The target is a MADF domain-containing protein from ladybird beetles (Coccinellidae), possibly just one domain of it. The binder is an antibody Fv, with its heavy chain (HC) and light chain (LC) each numbered sequentially. All structures and binding changes here come from computation, not experiment.

Target: MELNGKQVLVLIDLYQERRLLWDSSDSQHKLKNQRHDSLTEIAVSFEVDKNEIERKWKNFTSHFWREKKKEAETKRTWSGADEPYVSKWFAYQPINFLGDKNKPSKTQDSTKRK

Starting design: VH: QVQLQESGAELVRPGASVKLSCKASGYTSRVYSFNWVKQRPGQGLEWIGNINLLLDTINYNQKFKDKATLTVDKSSNTAYIQLSSPTSEDSAVYYCTRLHRARLYWGQGTTLTVSA VL: DIQLTQSPALMSASPGEKVTMTCSASSSVDTIYWYQQKPRSSPKPWIYLISKLSSGVPARFSGSGSGTSYSLTISSMEAEDAATYYCQQFNSLPRTFGGGTKLELK

Co-folded model of the target and the binder:
Amino acid sequence: MELNGKQVLVLIDLYQERRLLWDSSDSQHKLKNQRHDSLTEIAVSFEVDKNEIERKWKNFTSHFWREKKKEAETKRTWSGADEPYVSKWFAYQPINFLGDKNKPSKTQDSTKRK
Amino acid sequence: QVQLQESGAELVRPGASVKLSCKASGYTSRVYSFNWVKQRPGQGLEWIGNINLLLDTINYNQKFKDKATLTVDKSSNTAYIQLSSPTSEDSAVYYCTRLHRARLYWGQGTTLTVSA
Amino acid sequence: DIQLTQSPALMSASPGEKVTMTCSASSSVDTIYWYQQKPRSSPKPWIYLISKLSSGVPARFSGSGSGTSYSLTISSMEAEDAATYYCQQFNSLPRTFGGGTKLELK
């Protein structure tokens, strides 16, 4: 399954809405049936196999953590002549909730979902 | 709720191409996909194919690949199925279905009758 | 192609009886959807994602299963439940339906 930029952002949004899939502090994070149902909901919306969705997500999370590491390392060793590393990956900010997993719940209290 | 407005019943001669339409209305979120389903009188349901608007793909059941052509007009949220060279085997109710957030919404169906 | 086999093809139940019908897949699937169809009407979404009831579906209906074996259960038959029920899989292309279970009021 190949995704263009808009499709990648849609997939990220669908994952973000389902905190149990990415937040290890979520009470349902380790519940196999709840994870299965949530992943299947995403896969049905894309009309593809759940395993294809999981494979794409693993690739996105690996990419995110590589970019996050680059950012953190240049922040520690940055000299005044150059700017610190800023990711050029278009999905870096949309997926950044992975790096700040204890905070994203603040905006969801105002949503009608859940 | 999502409302699907399908074209009206069709009576066609054998061999005359026919195009059925399905317009989604009353829906403010993105259309994820349109599916088409065939049901002959007294028979079960057959999936013909879909247009996946998230992936920009068109998928056909192999049985219908040489019979049906699926298209969509994104600006009007209208899906179409064109049936080539209809025969009596194509006389059926054709349903349009639409996916949104893991839920499927069904139209009331369009009856196609291929005359002798 | 994943084939879905519904059993039984035809069944009857009296008011108040528990009804269970099955949908068996030729290989493992992630989910099953169920539809109710009455004569001269379109199929209506009934159960989605194995066990979630569609809007307006009475609580006496339930869905369960995993892997290759799925079921729809009516805890207490009502006259309005007489219909044909279809299952559908979304695991692979082509999407496929079961052959249906016709449920009649005894």
């Amino acid at each position: 399954m190949e995704l263009n930029g808009k499709q990648v952002l849609v997939l990220i949004d669908l994952y973000q809405e389902r905190r149990l899939l990415w937040d290890s502090s979520d009470s349902q994070h380790k519940l196999k049936n709840q994870r299965h149902d949530s992943l299947t909901e995403i896969a049905v919306s894309f009309e593809v196999d759940k395993n294809e969705i999981e494979r794409k997500w693993k690739n996105f999370t690996s990419h995110f953590w590589r970019e996050k590491k680059k950012e953190a390392e240049t922040k520690r060793t940055w000299s005044g002549a150059d700017e610190p590393y800023v990711s050029k990956w278009f999905a870096y900010q949309p997926i950044n909730f992975l790096g700040d997993k204890n905070k994203p719940s603040k905006t969801q209290d105002s949503t009608k979902r859940k | 709720q999502v409302q699907l407005q399908e074209s009206g019943a069709e009576l066609v001669r054998p061999g005359a191409s026919v195009k059925l339409s399905c317009k989604a209305s009353g829906y403010t979120s993105r259309v994820y996909s349109f599916n088409w389903v065939k049901q002959r009188p007294g028979q079960g349901l057959e999936w013909i194919g879909n247009i996946n608007l998230l992936l920009d793909t068109i998928n056909y059941n192999q049985k219908f690949k040489d019979k049906a052509t699926l298209t969509v007009d994104k600006s009007s949220n209208t899906a179409y199925i064109q049936l080539s060279s209809p025969t009596s085997e194509d006389s059926a109710v054709y349903y349009c279905t639409r996916l949104h957030r893991a839920r499927l919404y069904w139209g009331q169906g369009t009856t196609l009758t291929v005359s002798a | 192609d994943i084939q879905l086999t519904q059993s039984p093809a035809l069944m009857s139940a009296s008011p108040g009886e528990k009804v269970t019908m099955t949908c068996s897949a030729s290989s493992s699937v992630d989910t099953i959807y169920w539809y109710q169809q009455k004569p001269r009407s379109s199929p209506k979404p009934w159960i989605y994602l194995i066990s979630k009831l569609s809007s307006g579906v009475p609580a006496r209906f339930s869905g369960s299963g995993s892997g290759t074996s799925y079921s729809l259960t009516i805890s207490s038959m009502e006259a309005e439940d007489a219909a044909t029920y279809y299952c559908q899989q979304f695991n692979s292309l082509p999407r496929t339906f079961g052959g249906g279970t016709k449920l009649e009021l005894k």

At the start, HC L54 and L55 cover target F46, while HC L99 and LC F90 meet target V44. LC T31 and L49 rest on target T40, and LC D30 lies by target K50. HC N50 hydrogen-bonds to target E47, and HC R101 forms a salt bridge with target E17. Each step is compared with the baseline, the best design so far.

## Step 1

Problem: How does HC L54→I, in CDR-H2, fare?

Solution: It is predicted to be neutral and is not kept. Isoleucine covers target V10 and F46 as leucine does, and adds S45. This hydrophobic patch seems to accept either shape.

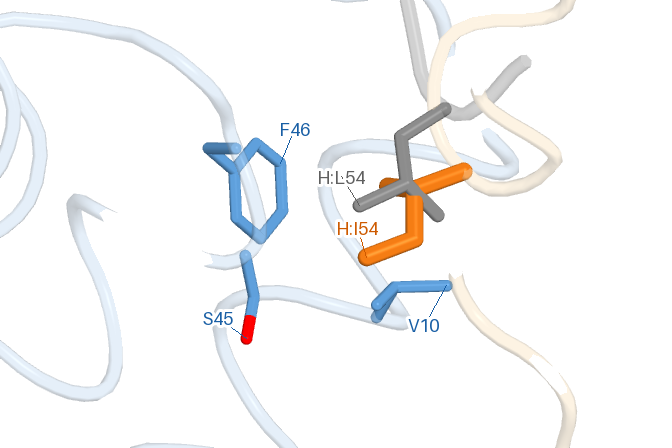
HC L54→I beside target V10, S45 and F46, with the old side chain gray, the new one orange and target residues blue. Dashes in these pictures mark polar contacts in a single prediction; only those that persist from model to model count as bonds in the text.

## Step 2

Problem: What does HC V31→I do in CDR-H1?

Solution: The calculation shows no preference, so valine stays. Neither side chain makes lasting contact with the target in this design.

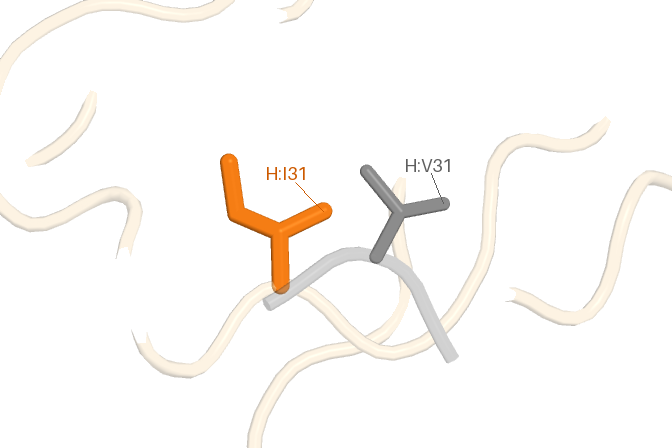
HC V31→I, with no target residue near enough to draw.

## Step 3

Problem: Does lengthening an amide with HC N35→Q, in CDR-H1, matter?

Solution: The prediction is level, and the baseline stands. Neither amide engages the target steadily, so the extra reach apparently goes unused.

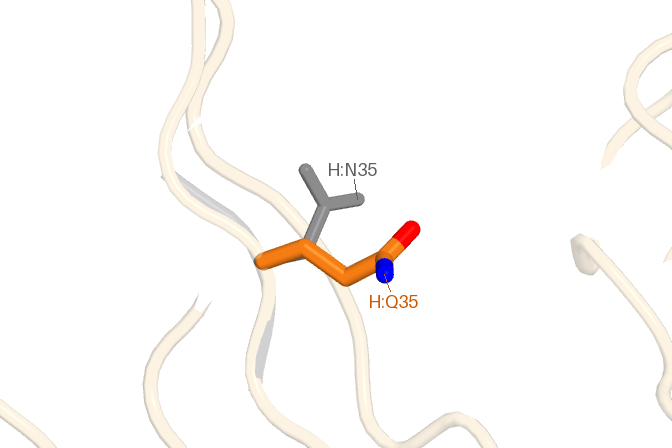
HC N35→Q, with the old binder laid onto the new pose and no target residue in range.

## Step 4

Problem: What follows from HC R101→M in CDR-H3?

Solution: It is predicted to be neutral and is set aside. Arginine pairs with target E17 but also sits near positive R18, whereas methionine only grazes them. Losing an attraction and a repulsion together may cancel out.

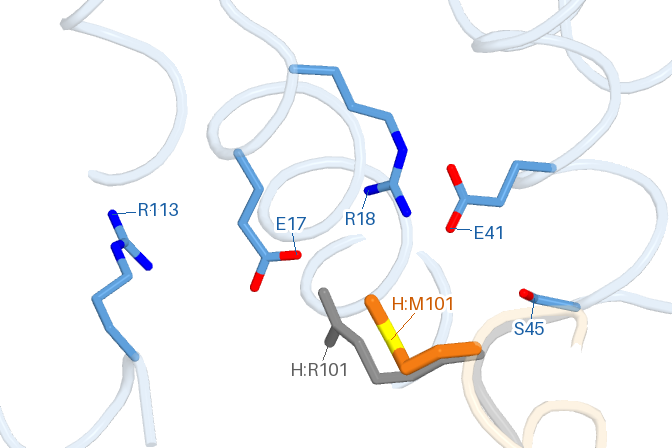
HC R101→M among target E17, R18, E41, S45 and R113.

## Step 5

Problem: How do HC S33→H (CDR-H1), LC Y33→F (CDR-L1) and LC L49→I (CDR-L2) fare together?

Solution: They come out even in the prediction, and none is kept. Unlike serine, histidine reaches the target, bonding to the S45 backbone and lying against E47. LC F33 loses tyrosine's faint touch on target V44, and LC I49 trades target T40 for D37 while keeping E41. New contacts need not bring a net gain.

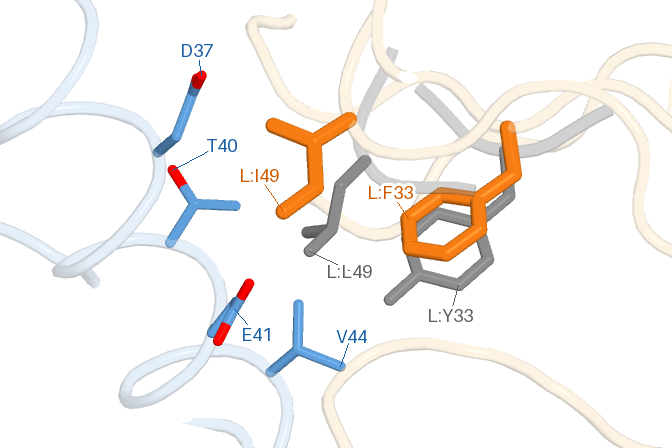
LC L49→I and Y33→F with target D37, T40, E41 and V44.

## Step 6

Problem: What is the effect of HC N52→R in CDR-H2?

Solution: The calculation favors neither version, so asparagine remains. It hardly reaches target E47, while arginine lies against that residue and bonds to its backbone. The salt bridge that appears with E47 comes from LC R95, not from the new charge.

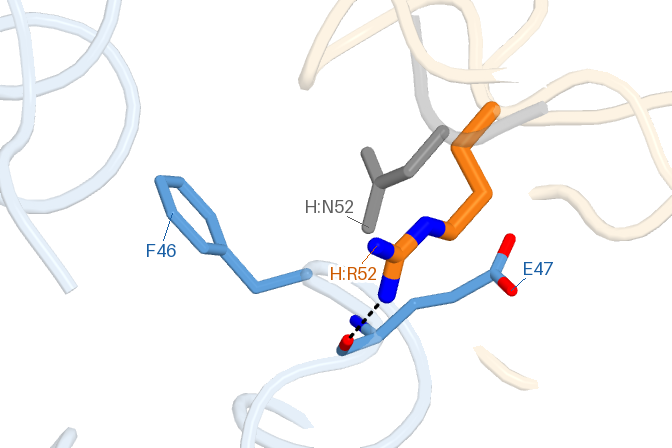
HC N52→R next to target F46 and E47.

## Step 7

Problem: How does HC A102→T, in CDR-H3, compare?

Solution: It comes out ahead in the prediction and enters the baseline. Alanine touches only target E41, while threonine also reaches V44, plausibly filling a gap against the helix. Elsewhere, the HC R101 backbone bonds to target S45, and LC D30 gains a salt bridge with target K50.

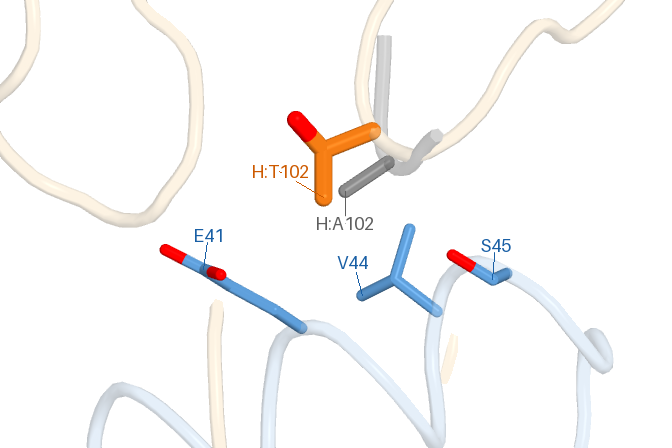
HC A102→T facing target E41, V44 and S45.

## Step 8

Problem: What happens with LC D30→E and Y33→F in CDR-L1, plus LC R95→K in CDR-L3?

Solution: The set is predicted to be neutral and is dropped. Glutamate exchanges the salt bridge with target K50 for a bond to its backbone, and approaches negative D49. Phenylalanine settles on target V44, and lysine replaces a bond to the target E47 backbone with a salt bridge. Preserving both charges may limit the disturbance.

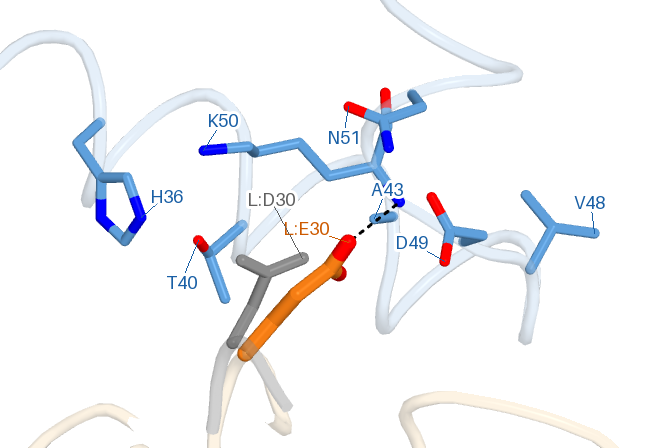
LC D30→E near target H36, T40, D49 and K50.

## Step 9

Problem: Where does combining HC L54→S, LC D30→K and LC Y33→F lead?

Solution: It comes out far behind in the prediction and is discarded. Serine still touches target F46 but offers less hydrophobic surface. Lysine forfeits the bridge to target K50 and only brushes D49, and HC N35 loses a bond to target E47. Phenylalanine meets target V44, as in step 8, so suspicion falls on the other two mutations.

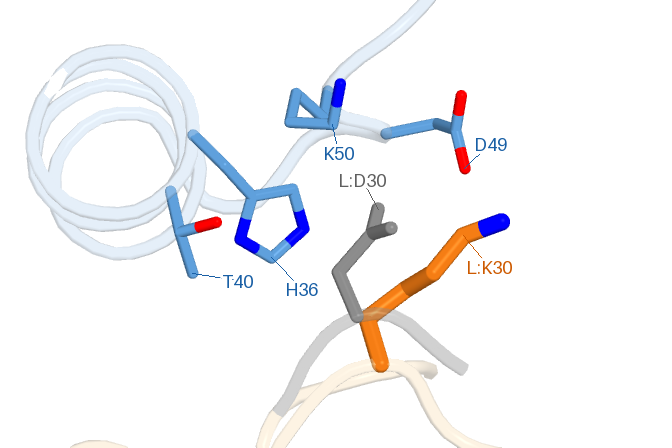
LC D30→K with target H36, T40, D49 and K50.

## Step 10

Problem: What do LC D30→R, Y33→D and R95→K do together?

Solution: The calculation strongly disfavors them, leaving the baseline unchanged. Arginine pairs with target D49 but now faces the like charge of K50. Aspartate finds no steady partner where tyrosine grazed target V44. Lysine bridges to target E47, as in step 8, making the charge reversal and the lost aromatic ring the likelier causes.

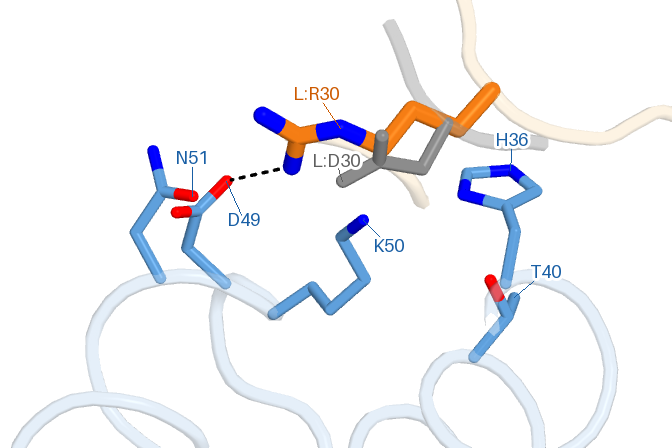
LC D30→R near target H36, D49, K50 and N51.

## Step 11

Problem: How does the prediction respond to HC L54→Y and D56→Q in CDR-H2, with LC D30→M?

Solution: The combination is predicted to be deleterious and is not adopted. Tyrosine meets target Q7 and V10 but leaves F46, and glutamine, like aspartate, only skims the target. Methionine lies along target T40, A43 and K50 but cannot form a salt bridge. Either loss could be responsible.

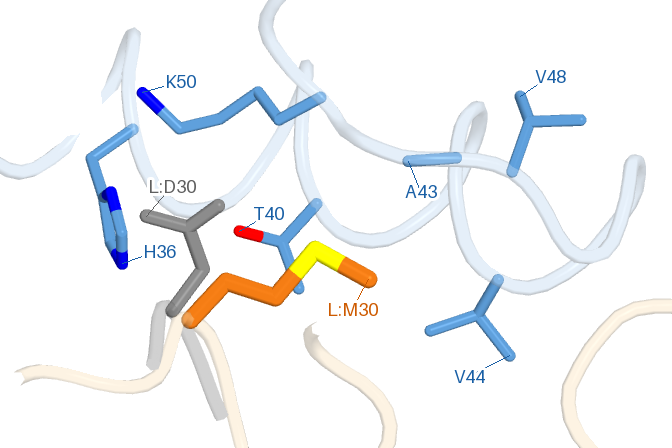
LC D30→M among target H36, T40, A43 and K50.

## Step 12

Problem: What does LC R95→Y do on its own?

Solution: It falls behind in the prediction, so arginine stays. Both residues lie against target E47 and bond to its backbone, but tyrosine lacks a positive charge, which may matter beside this acid. HC N35 also loses its bond to target E47, and HC T102 leaves target V44.

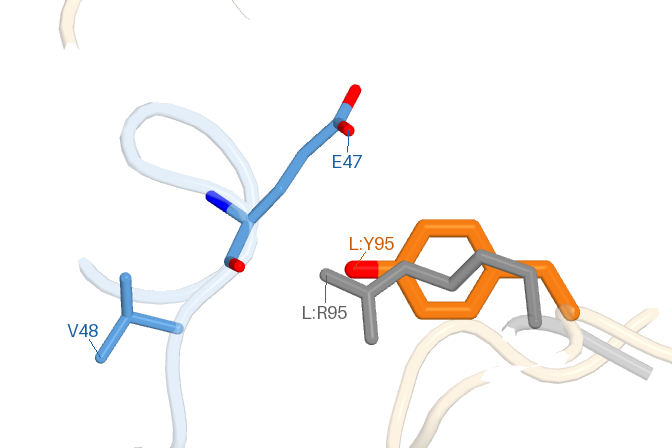
LC R95→Y beside target E47 and V48.

## Step 13

Problem: What comes of HC R30→P and V31→I in CDR-H1, with HC H100→D in CDR-H3?

Solution: The calculation favors the trio, and all three join the baseline. Isoleucine now nestles against target V10, L14 and S45, which valine does not hold. Proline gives up arginine's slight touch on V10, and neither residue at HC 100 has a steady contact. Since V31→I alone is neutral in step 2, context seems to matter. Proline may reshape the loop, but no single mutation can be credited.

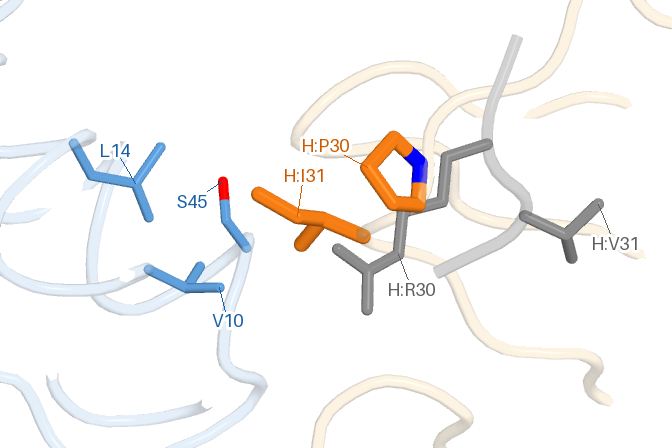
HC V31→I and R30→P by target V10, L14 and S45, with the old binder laid onto the new pose.

## Step 14

Problem: How does HC L55→Y, in CDR-H2, fare?

Solution: It is disfavored by the calculation, and leucine is retained. Tyrosine keeps target Q7 and F46, adds M1 and V48, and bonds to the F46 backbone. However, HC N52 loses its own bond to that backbone, and LC D30 loses one to target H36. The larger ring may disturb the wider fit.

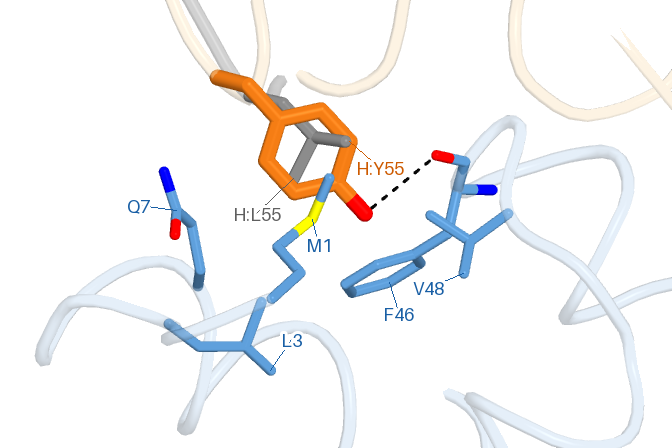
HC L55→Y among target M1, L3, Q7, F46 and V48.

## Step 15

Problem: What is the result of LC I50→T in CDR-L2?

Solution: The mutation is predicted to be deleterious and is left out. Neither residue touches the target steadily, so local contacts offer no explanation. HC I31 does lose target V10, L14 and S45, suggesting an indirect shift in the pose.

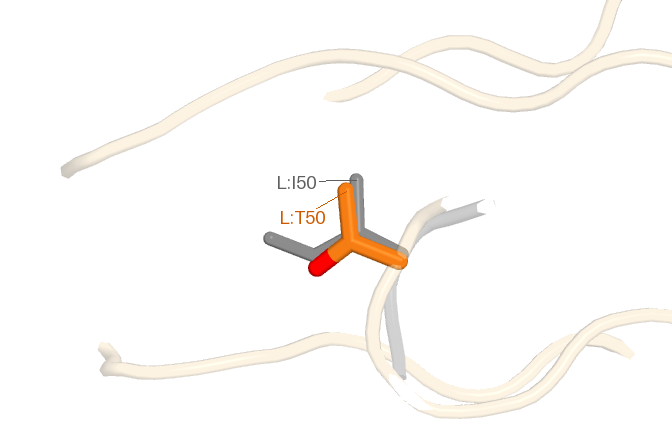
LC I50→T, with no target residue close enough to show.

## The resulting design

The best design carries HC R30→P, V31→I, H100→D and A102→T. It comes out far ahead of the start in the prediction, with moderate confidence in the modelled interface.

Final design: VH: QVQLQESGAELVRPGASVKLSCKASGYTSPIYSFNWVKQRPGQGLEWIGNINLLLDTINYNQKFKDKATLTVDKSSNTAYIQLSSPTSEDSAVYYCTRLDRTRLYWGQGTTLTVSA VL: DIQLTQSPALMSASPGEKVTMTCSASSSVDTIYWYQQKPRSSPKPWIYLISKLSSGVPARFSGSGSGTSYSLTISSMEAEDAATYYCQQFNSLPRTFGGGTKLELK

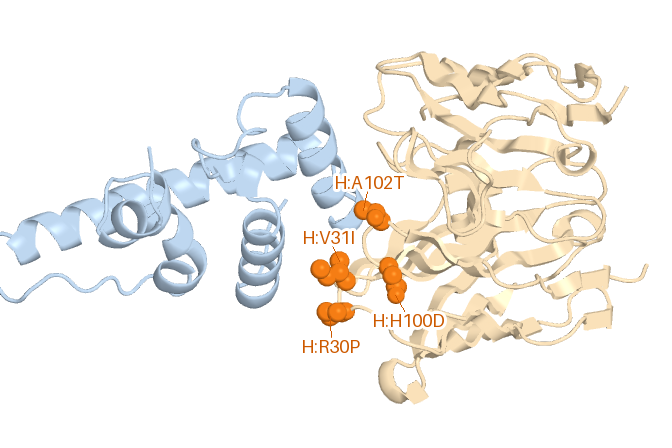
The final complex, with the target pale blue, the binder pale orange and side chains that differ from the start as orange spheres.

The predictions favor medium-sized aliphatic side chains at HC 31, 54 and 55, covering target V10, L14 and F46. Against target E41 and V44, they prefer threonine to alanine at HC 102, with HC L99 also covering V44. Around target E47, the favored design places hydrogen-bonding HC S33 and N50 and a positive residue at LC 95. It pairs an acid at LC 30 with target K50, and LC K52 with target E41. The bridge from HC R101 to target E17 appears dispensable.

The calculations argue against tyrosine at HC 55 or LC 95, and against threonine at LC 50. Less certainly, because these are tested only in combination, they discourage removing or reversing the charge at LC 30, aspartate at LC 33, and serine or tyrosine at HC 54.